Engineer: The surface this minibinder covers, on a bacterial MmcQ/YjbR family DNA-binding protein, spans strands, loops and a little helix, and is rich in lysine, arginine and tyrosine.

The target: MATLTFETVRKLGLSLPGVTDGTAYGAPALKFDRKILACVPTNKSAEPDCIVVRIDFDHRARLLEQHPETYYITGHYERYPSVLVRLSAITQAGLSELLTQACAAVSAPRASQAVKSRHSKGM

The starting binder: MSRREYERHKRILKKFFKKYKGEKEKIFKEVKEEFEQIVEEGSIAGMENLINYLKKNKKEIIKENPSFKELYKELGI

Backbone model:
């Protein structure tokens, strides 16, 4: 059984250009362009041993449909452009790929084409 | 958290960060960055997370940066 932890997430994320360590609401986090990229969840609706990763809503819908054993949301996270990820279910390769995609999602709308991220982003 | 509560918190936090824009402490900068992302996204869930963090860690945050005492008073937490 692979035992991925936030330390695994951190190591993979820090290998990506522009990703740094930080905190999100007091919890361990990765940041990209000073924005929260991924973090240990702080809301009690989240399961233990998972992380929150910033992605647009269309990408989230695909992940929830294709891999409900790995990805989920709760009511608190419904309108938050992110997905909850069970570390017990995601592979290290899948995690690396997701974090790369997350960097694109948090980029400034005019600086890079986010796949889709939120209602007020840009143009 | 309701849209009205979100807007109230947003106004209070904006005023606080404007007043103390010269602060250099780590926790001040981190909370400011989180707030800025919340506003950019219009994220009620993000604001709820930030307010809950502030509530849970009130003593520690004020000890590290006493300017936050004013913020807590204005937020009513």
């Amino acid at each position: 059984m692979a035992t991925l932890t936030f330390e695994t997430v951190r190591k993979l994320g820090l290998s990506l250009p522009g990703v740094t360590d930080g905190t999100a609401y007091g919890a361990p986090a990765l940041k990209f362009d000073r924005k929260i990229l991924a973090c240990v969840p702080t809301n009690k609706s989240a399961e233990p041993d998972c992380i929150v990763v910033r992605i647009d809503f269309d990408h989230r819908a695909r992940l929830l449909e294709q891999h409900p054993e790995t990805y989920y949301i709760t009511g608190h996270y419904e309108r938050y452009p992110s997905v909850l990820v069970r570390l017990s279910a995601i592979t290290q390769a899948g995690l690396s790929e997701l974090l790369t995609q997350a960097c694109a999602a948090v980029s400034a709308p005019r600086a890079s084409q986010a796949v889709k991220s939120r209602h007020s982003k840009g143009m | 958290m309701s849209r009205r509560e979100y807007e109230r918190h947003k106004r209070i936090l904006k005023k606080f960060f404007k007043k103390y824009k010269g602060e250099k402490e780590k926790i001040f900068k981190e909370v400011k960055e989180e707030f800025e992302q919340i506003v950019e996204e219009g994220s009620i869930a993000g604001m709820e997370n930030l307010i809950n963090y502030l509530k849970k860690n009130k003593k520690e945050i004020i000890k590290e940066n006493p300017s936050f005492k004013e913020l807590y008073k204005e937020l009513g937490i």

Analyst: Every structure and outcome here is a computed prediction, not a laboratory measurement. Replacements are always in the binder, and each mutant is compared with the parent sequence, the best so far.

Engineer: Glu34, in helix 2, lies against target Ala24 and Tyr25 and hydrogen-bonds to the latter's backbone. Does E34D strengthen binding?

Analyst: Yes, predicted binding is far stronger, and E34D joins the parent sequence. Aspartate keeps those contacts, while binder Glu30 settles against target Thr23 and binder Ala45 leaves target Tyr80. The shorter side chain may seat the helix more snugly.

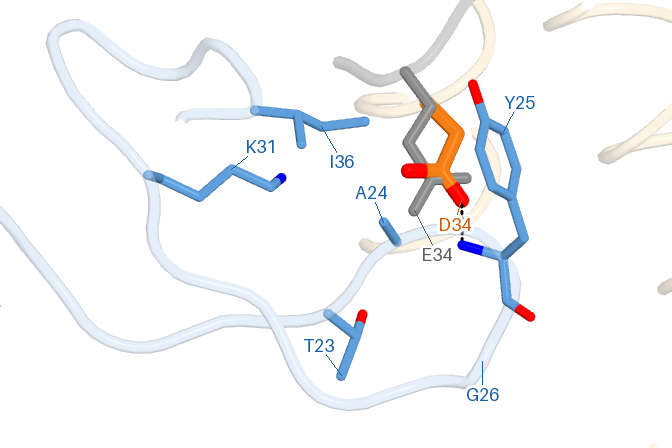
E34D, with the old side chain gray, the new one orange, and target residues including Ala24 and Tyr25 blue. These views use one predicted model apiece and draw its polar contacts as dashes; some don't hold up in repeat predictions, and the text doesn't count them.

Engineer: Asp34 holds that backbone, and Glu41 forms a salt bridge with target Arg54. Does D34S with E41W lose or gain affinity?

Analyst: It loses much of its predicted affinity, and no reliable binding arrangement emerges. Removing either carboxylate could be responsible.

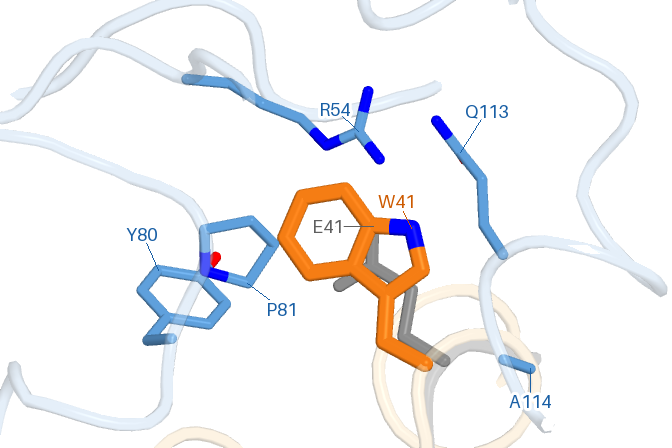
E41W near target Arg54 and Tyr80.

Engineer: Does D34F, replacing the aspartate beside target Ala24 and Tyr25, compromise binding?

Analyst: Yes, severely, in the prediction. The ring touches target Thr23, Ala24, Tyr25 and Ile36, but the backbone hydrogen bond disappears and the binder shifts. Extra packing apparently cannot replace a compact polar fit.

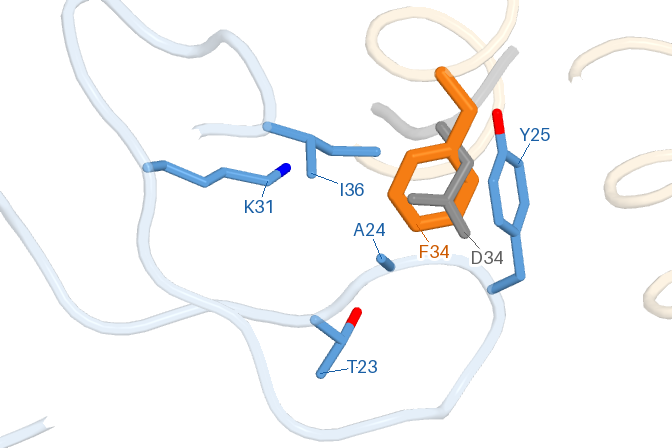
D34F among target Thr23, Ala24, Tyr25 and Ile36.

Engineer: Glu40 forms a salt bridge with target Lys35. Rate E40K: helps, hurts, or neutral?

Analyst: It hurts predicted binding. Lys40 sits near target Lys35, probably repelling it. The binder moves, and its Gln37 loses hold of target Ile36.

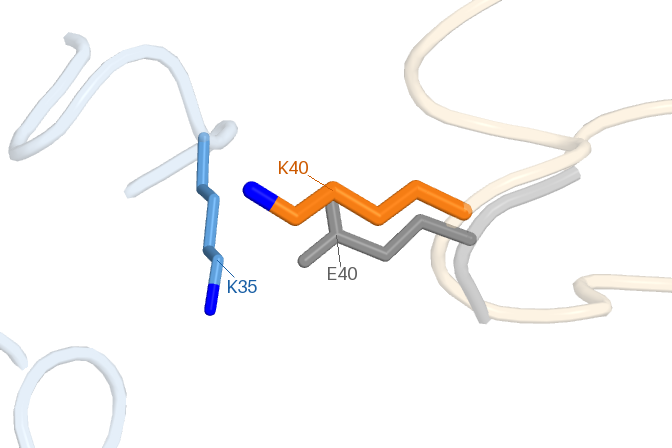
E40K beside target Lys35.

Engineer: Tyr53, in helix 3, rests on target Tyr25 and Gly26. Does Y53Q strengthen binding?

Analyst: No, modelled binding gets weaker. Glutamine touches the same residues, but an aromatic ring probably covers this loop better.

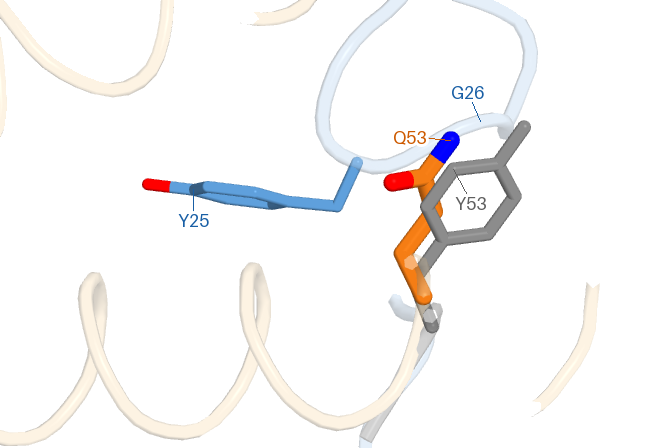
Y53Q beside target Tyr25 and Gly26.

Engineer: Glu33 pairs with target Lys31 and Arg34, Glu41 with target Arg54, and Asn49 touches target Tyr25 and hydrogen-bonds to His76. Do E33D, E41K and N49I together lose or gain affinity?

Analyst: Predicted affinity falls sharply, with no dependable placement. Lysine may repel target Arg54, and isoleucine's side chain cannot hydrogen-bond, but no replacement is isolated here.

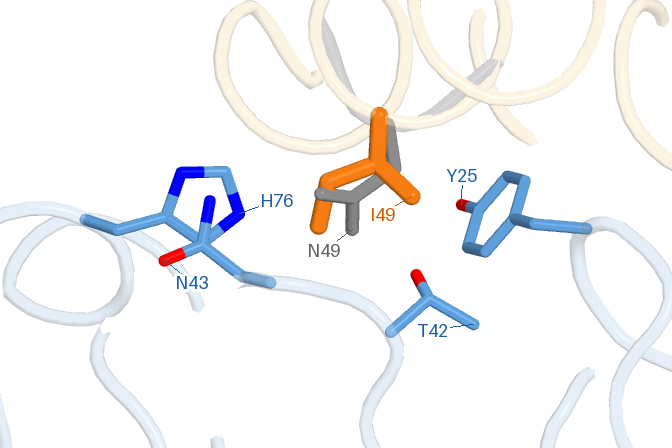
N49I overlaid on the parent's pose, near target Tyr25 and His76.

Engineer: Ile61 and Glu64, in helix 3, make no consistent target contact. Does I61L with E64K compromise binding?

Analyst: No, it is predicted to roughly match the parent sequence, which stays. The new residues also lie off the interface, probably explaining this.

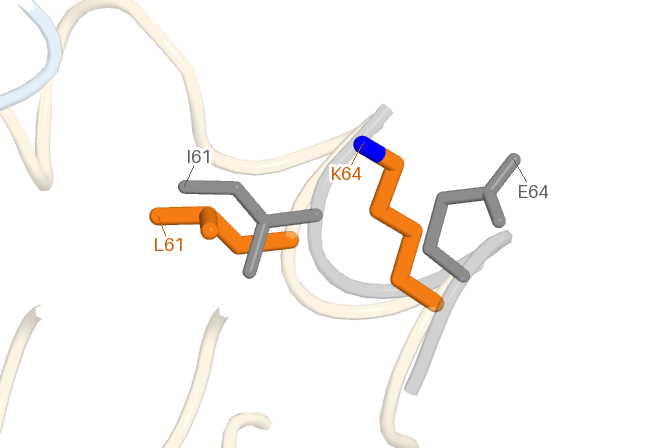
I61L and E64K, with no target residue close enough to draw.

Engineer: Glu41 pairs with target Arg54, Ala45 touches target His76, and Tyr53 covers target Tyr25 and Gly26. How do E41V, A45L and Y53W rate together?

Analyst: They hurt predicted binding badly, leaving the binder's position uncertain. Lost charge pairing and added bulk could both contribute.

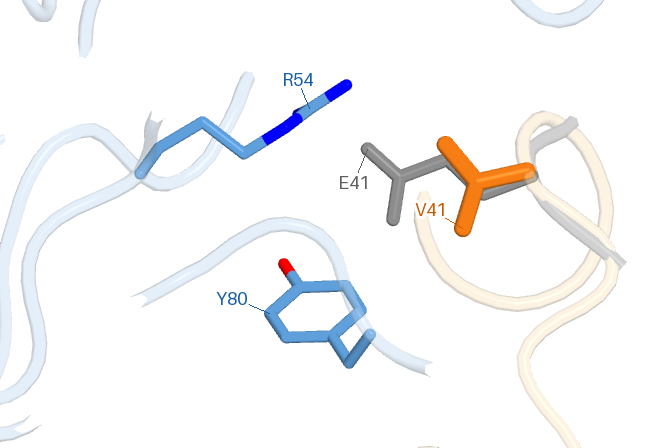
E41V overlaid on the parent's pose, near target Arg54 and Tyr80.

Engineer: Asp34 and Tyr53 both contact target Tyr25, while Glu36 grazes target Arg34. Do D34L, E36P and Y53F strengthen binding?

Analyst: No, computed binding is far weaker, without a trustworthy arrangement. Leucine lacks aspartate's hydrogen-bonding group, and proline may disrupt helix 2.

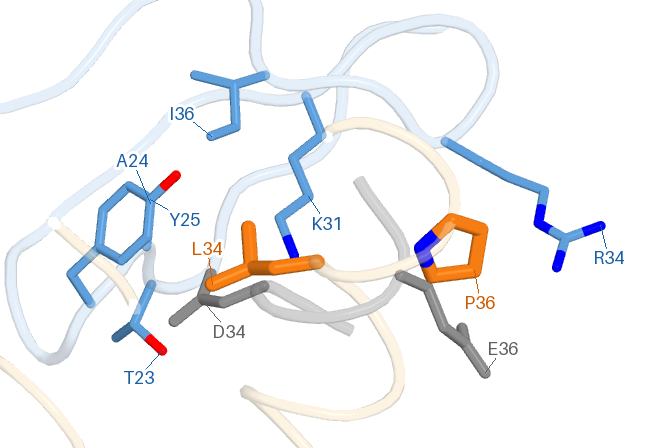
D34L and E36P near target Tyr25 and Arg34.

Engineer: Ala45 sits against target His76. Does A45L alone lose or gain affinity?

Analyst: It loses predicted affinity. Leucine also reaches target Tyr77 and Tyr80, but the binder shifts, and target His76 loses its packing with binder Glu48 and hydrogen bond with binder Asn49. The branched side chain may displace its neighbors.

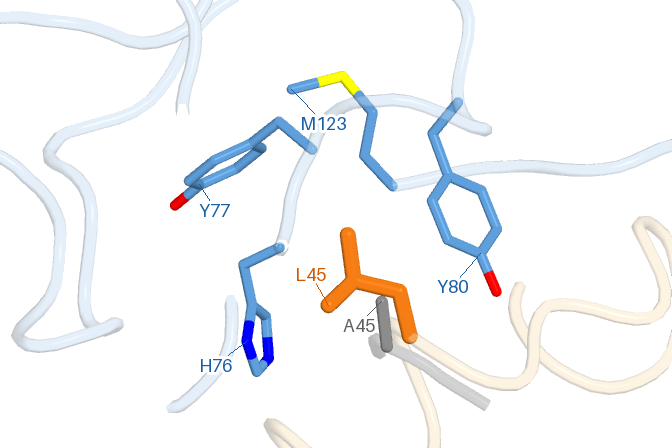
A45L among target His76, Tyr77 and Tyr80.

Engineer: Gln37 lies along target Lys35 and Ile36, hydrogen-bonding to the latter's backbone, and Ala45 meets target His76. Does Q37I with A45L compromise binding?

Analyst: Yes, greatly, as modelled. Ile37 meets target Lys31 and Arg34 instead, Leu45 touches target His76 and Tyr80, and binder Glu40 loses its salt bridge. The missing backbone bond plausibly adds to leucine's cost.

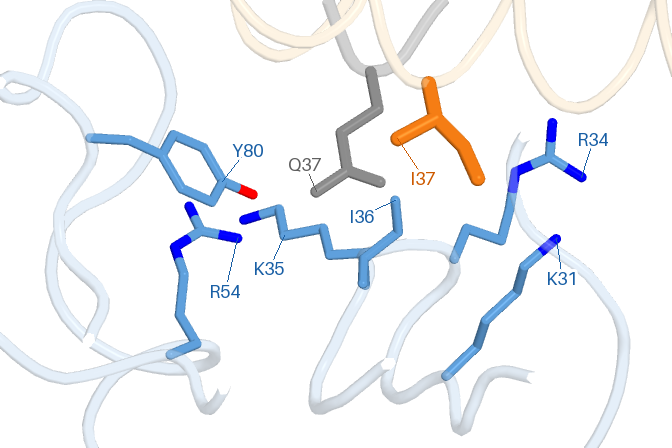
Q37I near target Lys31, Arg34, Lys35 and Ile36.

Engineer: Glu30 rests against target Thr23, and Tyr53 against target Tyr25 and Gly26. Does E30I with Y53F help, hurt, or neither?

Analyst: It hurts predicted binding greatly. Ile30 only brushes target Thr23, Phe53 keeps the ring's contacts, and binder Glu33 loses its bridge to target Arg34. Either the lost acid or the lost hydroxyl could matter.

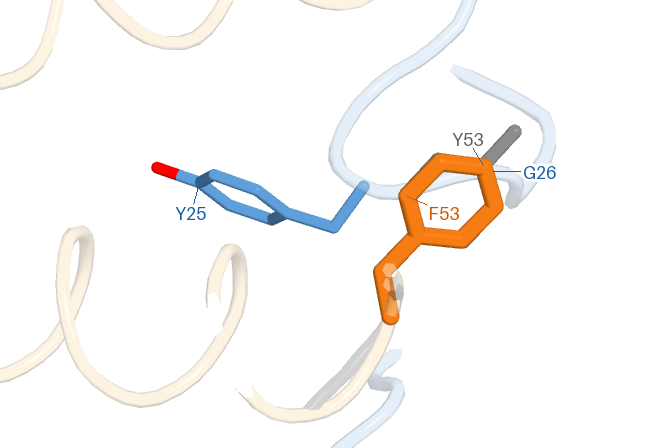
Y53F beside target Tyr25 and Gly26.

Engineer: Ser43, in a loop, touches target Tyr80. Does S43R strengthen binding?

Analyst: No, expected binding stays about the same, and serine remains. Arginine touches the same tyrosine, suggesting a tolerant position.

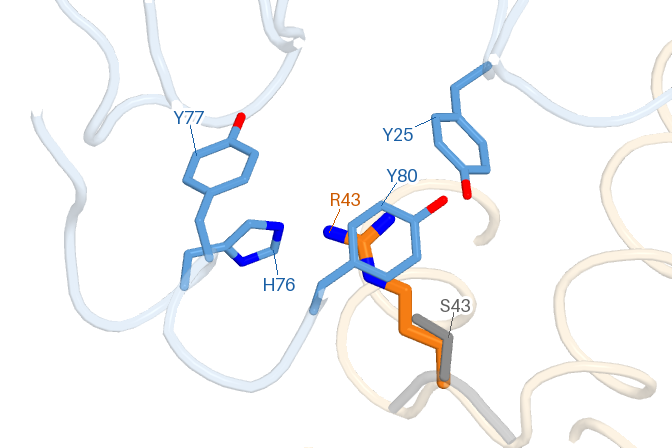
S43R near target His76, Tyr77 and Tyr80.

Engineer: Asp34 bonds to the backbone of target Tyr25. Does D34Y lose or gain affinity?

Analyst: The predicted loss is large. Tyrosine hydrogen-bonds to target Thr23 and Tyr25 and reaches Ile36, though binder Glu30 loses its packing. These contacts don't readily explain the drop; bulk may be the problem.

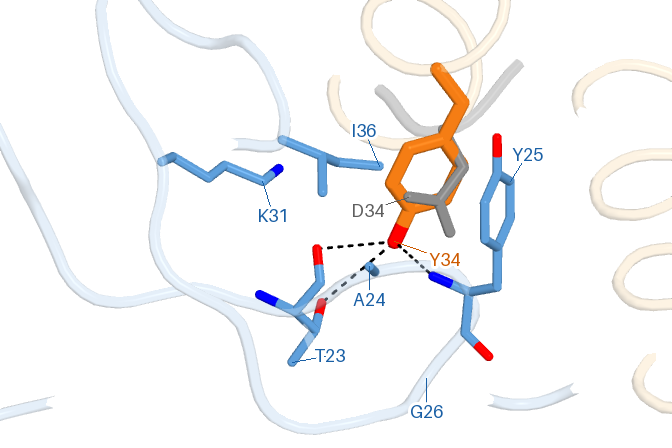
D34Y among target Thr23, Tyr25 and Ile36.

Engineer: Glu33 bridges to target Lys31 and Arg34, and Ala45 contacts target His76. Does E33M with A45I compromise binding?

Analyst: Yes, predicted binding is far weaker. Met33 only skims those basic residues, and although Ile45 touches target His76, binder Glu48 lets go of it. Lost salt bridges and branching may both contribute.

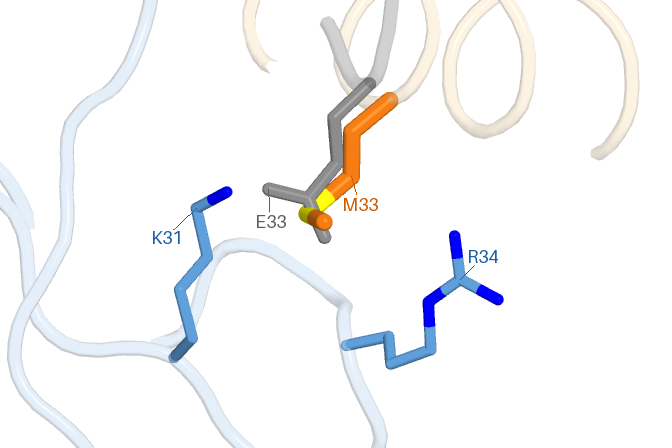
E33M beside target Lys31 and Arg34.

Engineer: Lys29, in helix 2, and Ile44, in helix 3, have no lasting target contact. Rate K29L with I44E.

Analyst: The pair helps predicted binding and joins the parent sequence. The binder shifts, Glu44 grazes target Lys121, and Leu29 stays off the interface. Contacts explain little, though a more negative binder may suit this basic surface.

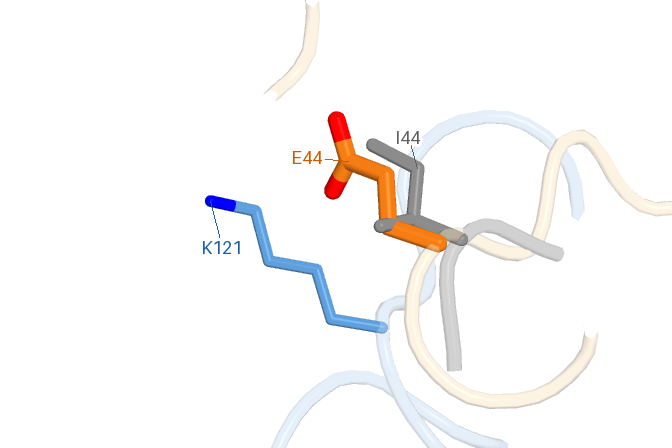
I44E near target Lys121.

Engineer: Gln37 contacts target Lys35 and Ile36, Ala45 target His76, and Asn49 target Tyr25 and His76. Do Q37E, A45M and N49D strengthen binding?

Analyst: Yes, modelled binding strengthens, and this mutant becomes the parent sequence. Glu37 keeps the backbone bond and adds a salt bridge to target Arg54. Met45 spans target His76, Tyr77 and Tyr80. Asp49 retains its hydrogen bond to target His76, though binder Glu48 loses its own. Added charge may help, and flexible methionine may fit where leucine doesn't, but none earns individual credit.

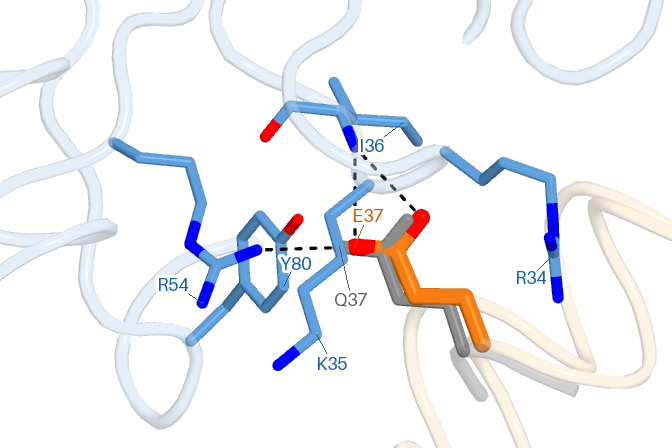
Q37E among target Lys35, Ile36 and Arg54.

Engineer: Asp34 and Tyr53 contact target Tyr25, and Glu40 pairs with target Lys35. Do D34Y, E40W and Y53M together lose or gain affinity?

Analyst: Predicted affinity drops steeply, and the binder has no reliable placement. That fits the earlier losses from single replacements at each position.

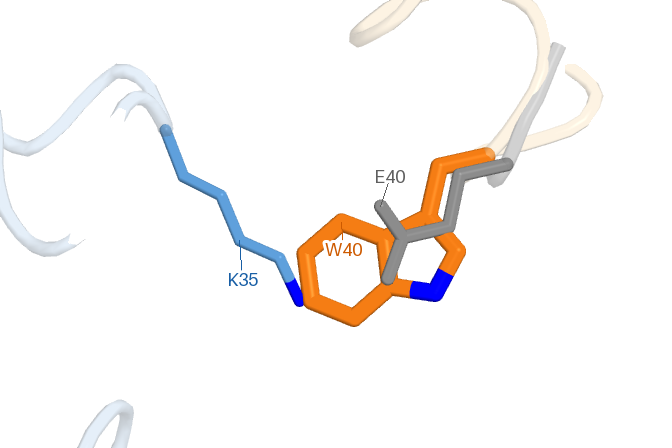
E40W overlaid on the parent's pose, beside target Lys35.

Engineer: Which design is best overall?

Analyst: The one carrying K29L, E34D, Q37E, I44E, A45M and N49D. Its interface is confidently modelled, and its predicted binding far exceeds the starting binder's.

Its sequence: MSRREYERHKRILKKFFKKYKGEKEKIFLEVKEDFEEIVEEGSEMGMEDLINYLKKNKKEIIKENPSFKELYKELGI

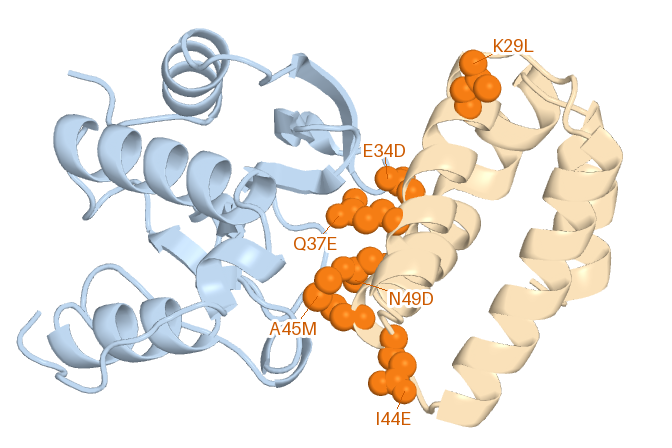
The final complex, with the target pale blue, the binder pale orange, and side chains that differ from the start as orange spheres.

Engineer: What does this target want from a binder?

Analyst: The predictions favor an acidic face on helix 2. The clearest preference is a compact aspartate at binder position 34, bonded to the backbone of target Tyr25. Binder Glu33 pairs with target Lys31, Glu40 with target Lys35, and Glu37 and Glu41 with target Arg54.

On helix 3, they favor Tyr53 over target Tyr25 and Gly26, with binder Leu50 alongside. Binder Met45 and Asp49, around target His76, are supported only in combination, as are Leu29, Glu37 and Glu44.

They disfavor aromatic bulk at 34, positive charge at 40, leucine at 45 and glutamine at 53. Combined replacements also suggest avoiding proline in helix 2 and the removal of acids that face the target's lysines and arginines.